The target is 50S ribosomal protein L30 from Candidatus Rokubacteria bacterium, a component of the large ribosomal subunit. The site spans helices, a strand and neighboring loops.

Target sequence: MPSAASSGCKGRTTRDGSRPRVTGRRPPVAKSLKITLVKSIIGMSPTQEATVKALGLRHIRQTVEHDDTPTIRGMIATVPFCLQVETAK

Starting antibody Fv: VH: QVQLQQSGPRLVRPSQTLSLTCAISGDSLEALLVFWSWIRQSPSRGLEWLGRTLYLSRWRNKYAVSVESRITVNPDTSRNQFTLQLNSVTPEDTALYYCARASNRPEDFSAFRYWGQGTLVTVSS VL: QSALTQPASVSGSPGQSITISCTGTSSNIGFMDSLHWYQQHPDKAPKVLLYEVSKRPSGVSSRFSGSKSGNTASLTISGLQAEDQADYHCQSLTSDNTFVFGGGTKLTVL

The predicted pose of the binder on its target:
């Protein structure tokens, strides 16, 4: 199942209009990761299974999108053998 | 098309370090979650996976337990190649050495689809 | 000393069926369905024959089939042909994020 995209940080409207504020999530424009589960989670250790589920993955061939953060990359690195990862767009 | 080209010496003396290089064309060494591996083959042990490096924000290495105290796999991004260094070799390390690439991309079958040409290394005094 | 056990050799006559076994443990073959078979002809690198237990890449004959039960995988070659004479290797992912190979099986076509 596709994950619901984070509703793009409710980007707050710039207050007082004319002063653009960097609310800072333009880095998502820098990179999002498309992560696909390519192997069944059956037979994984509990820790590995928990990591896959925390990424939002339940079923083989399911793809989710996440911001490219050190936390997400660390989770991927725990179970690289069952994932395919692409930079989005 | 992805190709792996090996180089390195074919004769190494016992107790020395075996060093081999695998140059990659047709893909980047920094491709995400590609298992850049060294595998050797001998009549007595068949195929033996030695270790790999892979890129995800940083280089991440894993080695077979049997050699983990002696092995290093080093990426060289500027030359788009990776190397095997195996220390303190004995005649038991005589084998045909391959570099190989595996990935979970559909065209790679989650298996070692691409192999170098092989380098027969003899460890002999 | 291979992590996965294969028979050292198997033989059969043309037209027969043969099976090559590959036995491991719950930490490799029993861990996940990441079990592959490679065919290797003399003086060549191994080539993917079957992947993920039973899947065939395009171009691989349907005479090759695979299965797994518990900690044992099997490669079956039906309708044996002379060109099937080669070495066959199984390979598995391990629960420790490493890979292991079997010792290899030499198939002789009589």
């Amino acid at each position: 199942m596709p994950s619901a995209a984070s509703s793009g940080c409710k980007g707050r409207t710039t207050r007082d209009g004319s002063r653009p504020r960097v609310t800072g999530r333009r880095p998502p424009v820098a990179k999002s990761l498309k992560i696909t589960l390519v192997k069944s989670i059956i037979g994984m250790s509990p820790t590995q299974e928990a990591t896959v589920k925390a990424l939002g993955l339940r079923h083989i061939r399911q793809t989710v999108e996440h911001d490219d953060t050190p936390t997400i990359r660390g989770m991927i690195a725990t179970v690289p053998f069952c994932l395919q990862v692409e930079t989005a767009k | 098309q992805v190709q792996l080209q090996q180089s390195g010496p074919r004769l190494v003396r016992p107790s020395q370090t075996l060093s081999l290089t695998c140059a990659i064309s047709g893909d980047s060494l920094e491709a995400l979650l590609v298992f850049w591996s060294w595998i050797r083959q001998s009549p007595s042990r068949g195929l033996e996976w030695l270790g790999r490096t892979l890129y995800l924000s940083r280089w991440r290495n894993k080695y077979a337990v049997s050699v983990e105290s002696r092995i290093t796999v080093n990426p060289d991004t500027s030359r788009n190649q990776f190397t095997l260094q195996l220390n303190s070799v004995t005649p038991e390390d005589t084998a045909l050495y391959y570099c190989a690439r595996a990935s979970n991309r559909p065209e790679d079958f989650s298996a070692f689809r691409y192999w170098g040409q092989g380098t027969l290394v003899t460890v002999s005094s | 000393q291979s992590a996965l056990t294969q028979p050292a050799s198997v033989s059969g006559s043309p037209g027969q069926s043969i099976t090559i076994s590959c036995t491991g443990t719950s930490s490799n073959i029993g861990f996940m369905d990441s079990l592959h078979w490679y065919q290797q002809h003399p003086d060549k690198a191994p080539k993917v024959l079957l992947y993920e237990v039973s899947k065939r890449p395009s171009g691989v004959s349907s005479r090759f089939s695979g299965s797994k039960s518990g900690n044992t995988a099997s490669l079956t070659i039906s309708g044996l042909q002379a060109e099937d004479q080669a070495d066959y290797h199984c390979q598995s992912l391990t629960s420790d994020n490493t890979f292991v190979f079997g010792g290899g099986t030499k198939l002789t076509v009589l």

The prefixes H: and L: mark the antibody's heavy and light chains, and unprefixed residues belong to the target. Numbering is sequential along each chain. All structures here are model-generated, and all binding effects are predicted from them rather than measured. Each round edits the baseline, the best design so far.

## Round 1: H:Leu29 and H:Leu32

Predicted affinity after changing H:leucine 29 to glutamate and H:leucine 32 to valine turns out far lower. In the baseline, H:Leu32 rests against Val85, while H:Leu29 has no stable target contact. The variant cannot be placed reliably, so the cause stays open.

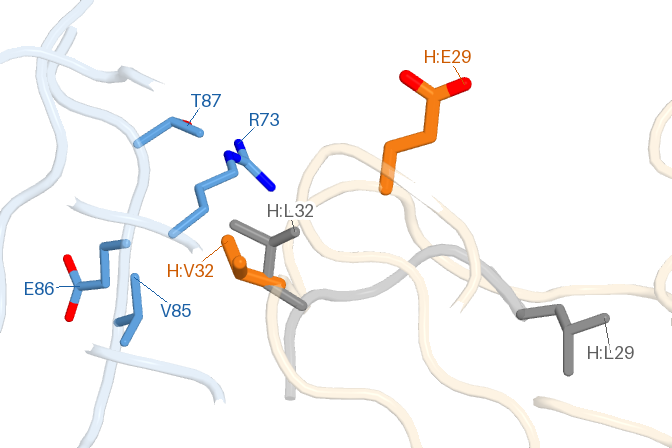
H:Leu29 to glutamate and H:Leu32 to valine near Arg73 and Val85, with old side chains gray, new ones orange and target residues blue. Throughout, dashed lines are the polar contacts of just the one model drawn; the discussion ignores those that don't recur across predictions.

## Round 2: H:Asn104 and L:Lys55

With H:asparagine 104 to tryptophan and L:lysine 55 to glutamine, modelled binding moves sharply downward. H:Asn104 touches Val38 and hydrogen-bonds to the backbone of Pro80, Phe81 and Leu83, whereas L:Lys55 makes no lasting contact. Tryptophan may be too bulky here, but no dependable pose emerges to confirm this.

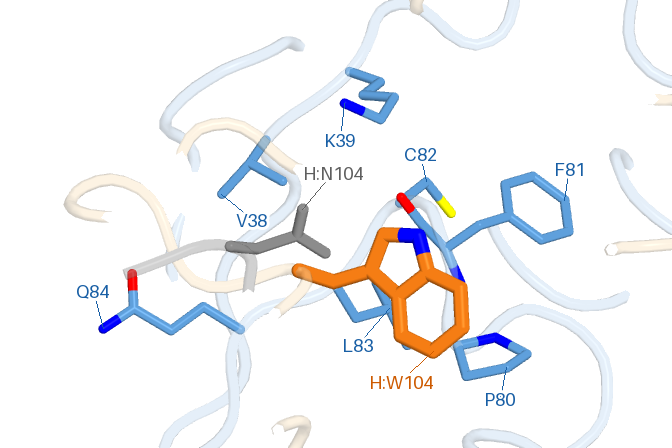
H:Asn104 to tryptophan near Pro80, Phe81 and Leu83, overlaid on the baseline pose.

## Round 3: H:Ser57 and H:Arg60

The predicted consequence of H:serine 57 to tyrosine and H:arginine 60 to leucine is weakened binding. H:Tyr57 meets Arg73 without serine's hydrogen bond, and H:Leu60 only grazes Ala77, where arginine packs. The H:Leu56 backbone gains a hydrogen bond to Arg73, but the L:Ser95 backbone loses one to Gln48.

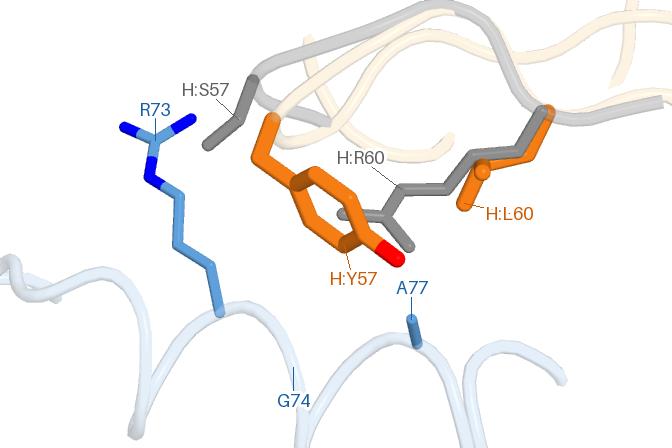
H:Ser57 to tyrosine and H:Arg60 to leucine beside Arg73 and Ala77.

## Round 4: L:Thr98

For L:threonine 98 to isoleucine, the computed call on binding is unfavorable. Neither side chain steadily contacts the target. Elsewhere, L:Ser34 gains a hydrogen bond to Lys39 and L:Ser95 loses its bond to Gln48, a trade that does not clearly explain the result.

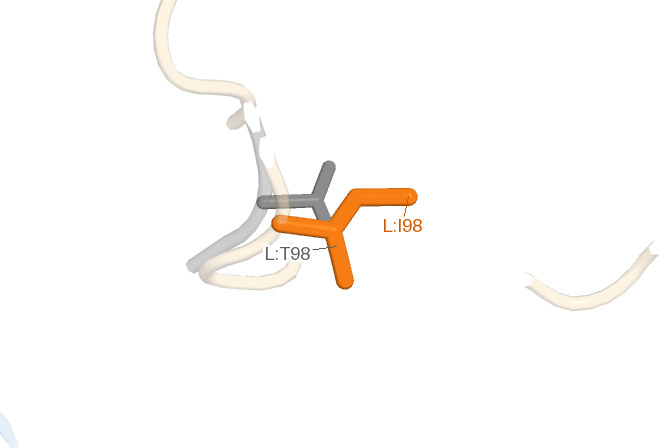
L:Thr98 to isoleucine, with no target residue near enough to draw.

## Round 5: H:Arg60 and H:Asp108

Expected affinity following H:arginine 60 to tyrosine and H:aspartate 108 to glycine comes out lower. Tyrosine keeps the Ala77 contact, and neither residue at H:108 engages the target consistently. However, H:Ser57 loses its hydrogen bond to Arg73, and H:Asn104 loses its Val38 contact and its bond to Phe81. Glycine may loosen the loop carrying H:Asn104.

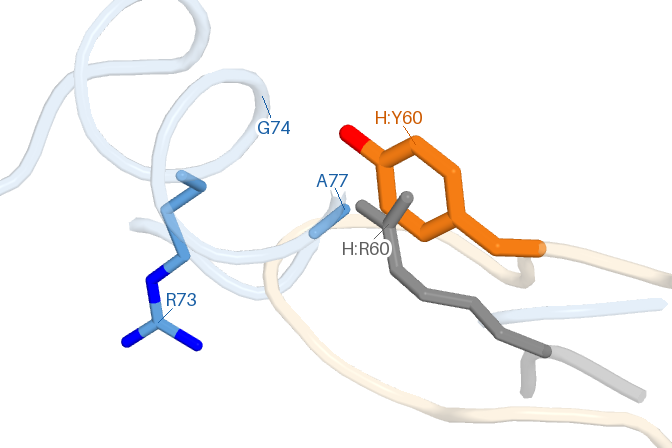
H:Arg60 to tyrosine near Arg73, Gly74 and Ala77.

## Round 6: H:Leu33 and H:Asn104

Per the model, binding falls steeply after H:leucine 33 to alanine and H:asparagine 104 to glutamine. No trustworthy pose results. Alanine probably gives up leucine's packing against Ile76, Leu83 and Val85, and glutamine's extra carbon may misplace the hydrogen-bonding amide. The two effects cannot be separated.

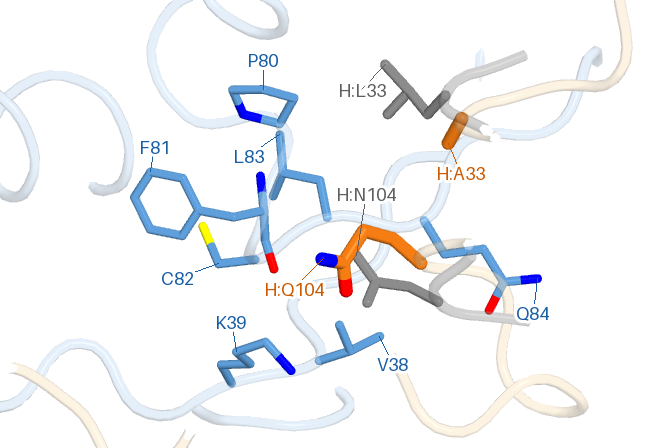
H:Leu33 to alanine and H:Asn104 to glutamine, overlaid on the baseline pose near Pro80 through Gln84.

## Round 7: H:Leu32 and H:Ser57

Changing H:leucine 32 to phenylalanine and H:serine 57 to glutamine weakens predicted binding. The ring reaches Arg73 as well as Val85, glutamine lies against Pro70 and Arg73, and H:Leu33 and H:Leu54 gain packing with Pro80. Hydrogen bonds from H:57 to Arg73 and L:Ser95 to Gln48 disappear, perhaps outweighing these gains.

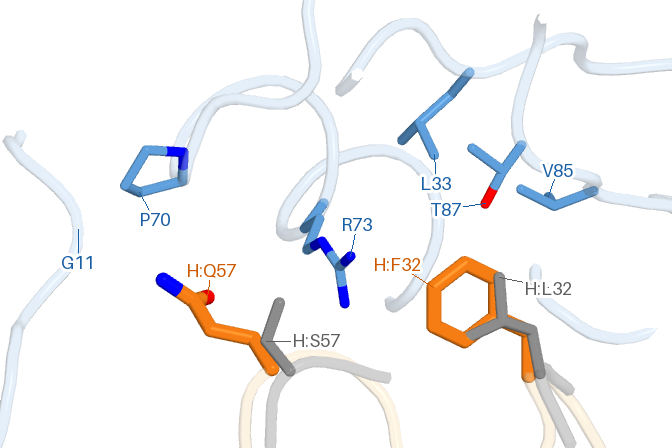
H:Leu32 to phenylalanine and H:Ser57 to glutamine among Pro70, Arg73 and Val85.

## Round 8: H:Leu54 and H:Leu56

The model judges H:leucine 54 to isoleucine with H:leucine 56 to phenylalanine unfavorable for binding. Isoleucine firms up a marginal Pro80 contact. Phenylalanine keeps Arg73 and Ile76 but trades Ala77 for Val85, while H:Leu33 loses Leu83. The larger ring may disturb neighboring packing.

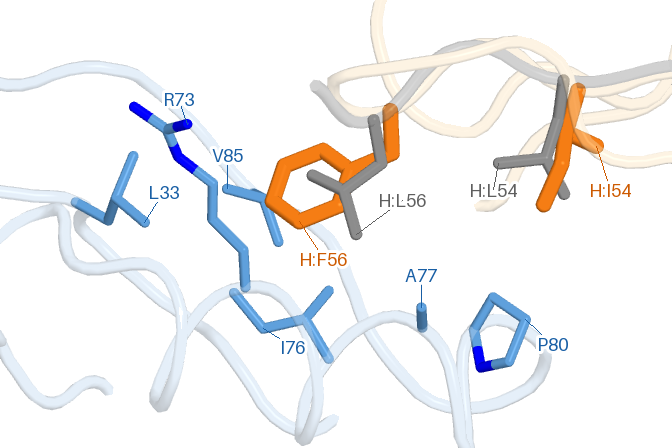
H:Leu54 to isoleucine and H:Leu56 to phenylalanine near Ile76, Ala77, Pro80 and Val85.

## Round 9: H:Leu33 and L:Leu93

Computed affinity following H:leucine 33 to tyrosine and L:leucine 93 to isoleucine turns out lower. Tyrosine hydrogen-bonds to the Ile76 backbone and exchanges Leu83 for Pro80, while L:93 stays against Phe81. Despite new contacts elsewhere, H:Asn104 loses Val38 and its Phe81 bond, and H:Ser57 its Arg73 bond, suggesting a costly rearrangement.

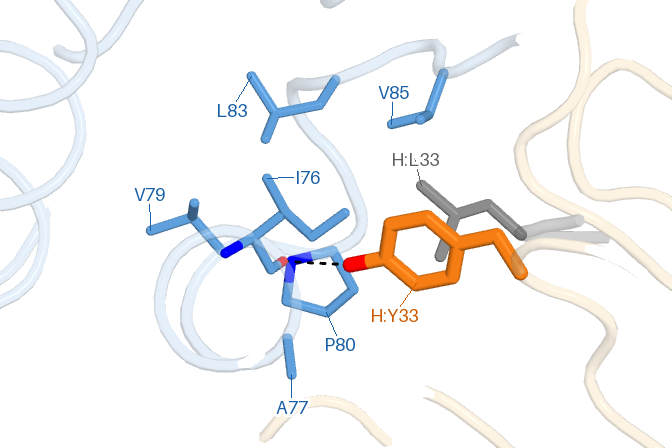
H:Leu33 to tyrosine among Ile76, Pro80, Leu83 and Val85.

## Round 10: H:Leu32 and H:Leu56

After H:leucine 32 to valine and H:leucine 56 to phenylalanine, modelled binding drops far below the baseline. Valine keeps Val85 and adds Arg73 and the target's Leu33, while phenylalanine leaves Ile76 for Gly74. H:Leu33 loses Leu83, H:Ser57 loses its Arg73 bond, and Lys39 hydrogen-bonds to L:Ser34 instead of H:Ser110. The leucines' shape may help seat the heavy chain.

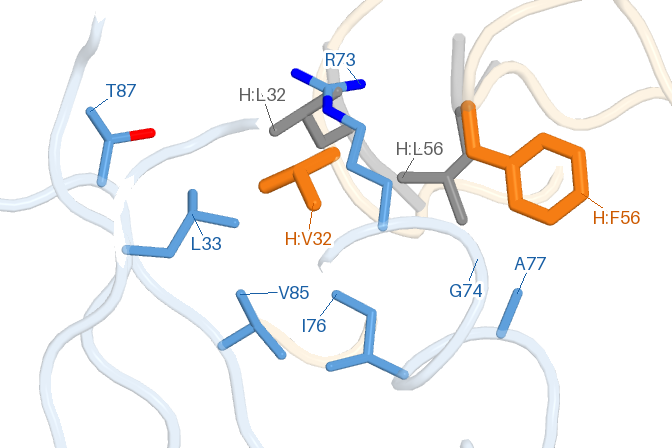
H:Leu32 to valine and H:Leu56 to phenylalanine near Arg73, Ile76 and Val85, with the old binder overlaid on the new pose.

## Round 11: H:Arg60

The predicted consequence of H:arginine 60 to tyrosine alone is strengthened binding, and this variant becomes the baseline. Both side chains rest on Ala77, and H:Leu56 loses that contact, so the contacts do not explain the gain. Removing a positive charge near Arg73 cannot be sufficient in every setting, given rounds 3 and 5. The comparison with round 5 implicates H:Gly108 in that decline.

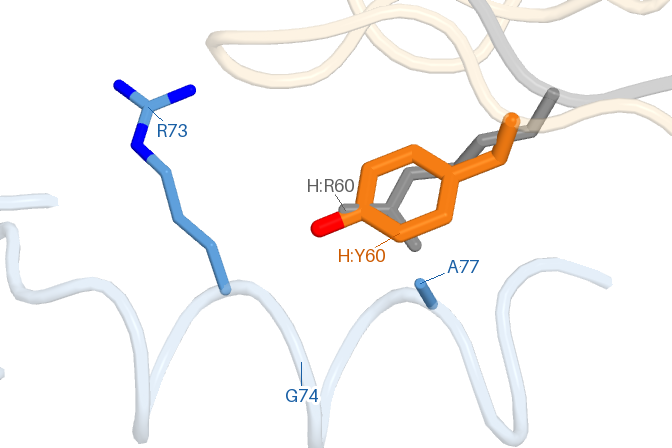
H:Arg60 to tyrosine beside Arg73, Gly74 and Ala77.

## Round 12: H:Asn104 and H:Pro106

For H:asparagine 104 to glycine with H:proline 106 to glycine, the computed call is strongly unfavorable. The amide that bonds to the target backbone is gone, as is a proline that brushes Gln84. Two glycines probably also make the loop more flexible, though the pose is too uncertain to interpret.

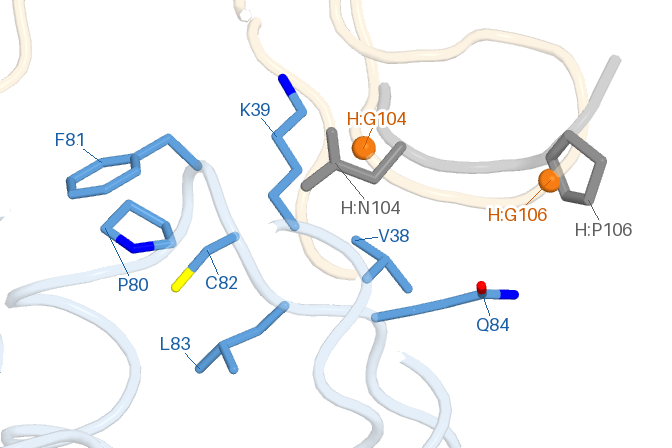
H:Asn104 and H:Pro106 to glycine near Pro80 through Gln84, overlaid on the baseline pose.

## Round 13: H:Ser57 and L:Ser34

Predicted affinity following H:serine 57 to glycine and L:serine 34 to leucine turns out higher, and both edits join the baseline. Glycine reduces packing against Arg73 to a light touch. Leucine replaces serine's hydrogen bond to Lys39 with packing against Lys39 and Phe81, while L:Met32 loses Lys39 and H:Leu33 gains Gln84. Covering the nonpolar Phe81 ring plausibly helps, but neither edit is tested alone.

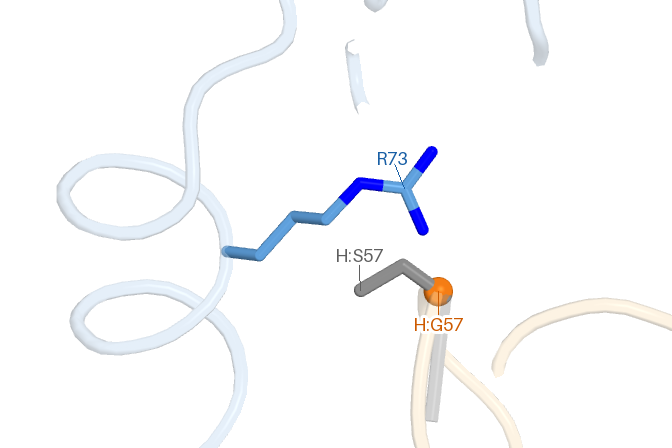
H:Ser57 to glycine beside Arg73.

## Round 14: H:Ser110

Per the model, binding moves downward after H:serine 110 to asparagine. Serine hydrogen-bonds to Lys39, whereas asparagine merely lies against it. The small hydroxyl seems better placed to meet lysine's charged tip.

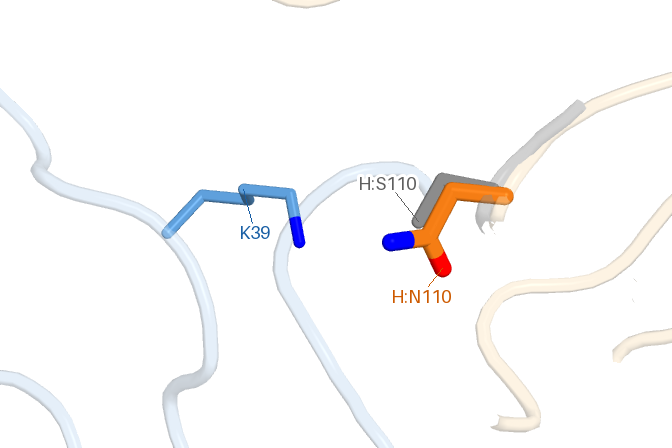
H:Ser110 to asparagine beside Lys39.

## Round 15: L:Leu93 and L:Thr98

Changing L:leucine 93 to proline and L:threonine 98 to isoleucine strengthens predicted binding, and both edits are kept. Proline retains the Phe81 contact, and L:98 now grazes that ring. H:Phe35 and L:Phe99 also close on Phe81, and L:Asn97 on Pro80, although some heavy-chain packing with Val38, Pro80 and Gln84 is lost. Since isoleucine alone is unfavorable in round 4, proline may reshape the loop helpfully, but the baseline has also changed since then.

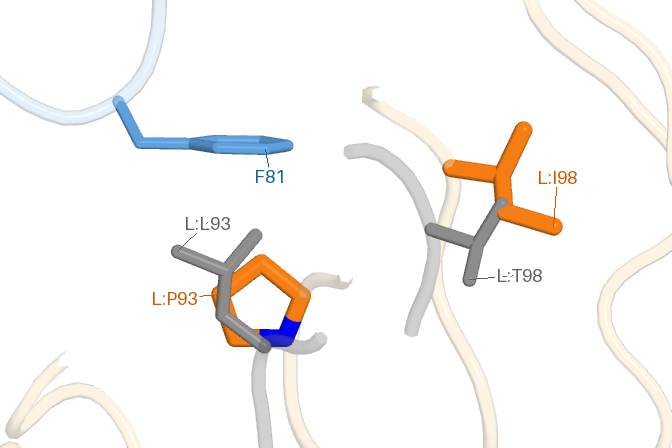
L:Leu93 to proline and L:Thr98 to isoleucine beside Phe81.

## What the predictions favor

The best design comes from round 15 and is predicted to bind far better than the start, with a confidently modelled interface. It carries H:Gly57, H:Tyr60, L:Leu34, L:Pro93 and L:Ile98.

Final design: VH: QVQLQQSGPRLVRPSQTLSLTCAISGDSLEALLVFWSWIRQSPSRGLEWLGRTLYLGRWYNKYAVSVESRITVNPDTSRNQFTLQLNSVTPEDTALYYCARASNRPEDFSAFRYWGQGTLVTVSS VL: QSALTQPASVSGSPGQSITISCTGTSSNIGFMDLLHWYQQHPDKAPKVLLYEVSKRPSGVSSRFSGSKSGNTASLTISGLQAEDQADYHCQSPTSDNIFVFGGGTKLTVL

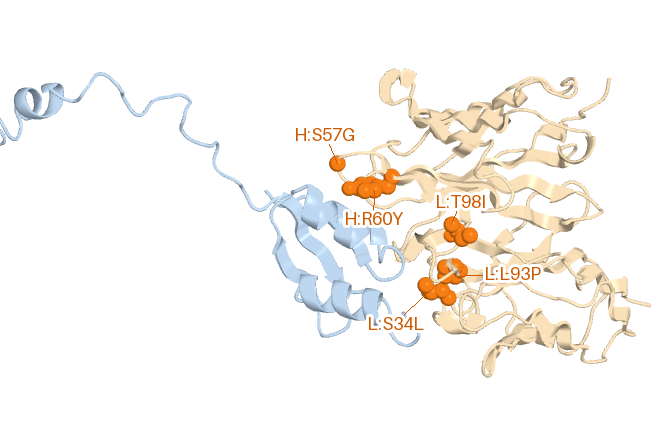
The final complex, with the target pale blue, the binder pale orange and side chains that differ from the start as orange spheres.

The predictions favor a largely nonpolar enclosure for Phe81, built from H:Phe35, L:Phe31, L:Met32, L:Leu34, L:Pro93 and L:Phe99. Beside it, they favor leucines at H:32, H:33 and H:56 over the patch of Ile76, Leu83 and Val85, and tyrosine at H:60 against Ala77. The preferred polar partners are asparagine at H:104 for the backbone of Pro80 and Leu83, and serine at H:110 for Lys39, which also forms a salt bridge with the untested L:Glu52.

They disfavor replacing H:Asn104, enlarging H:57 or H:110, putting glycine at H:108, and swapping the three leucines for aromatic or smaller residues. Most of these cautions rest on paired edits, so the cost of each single change remains an inference.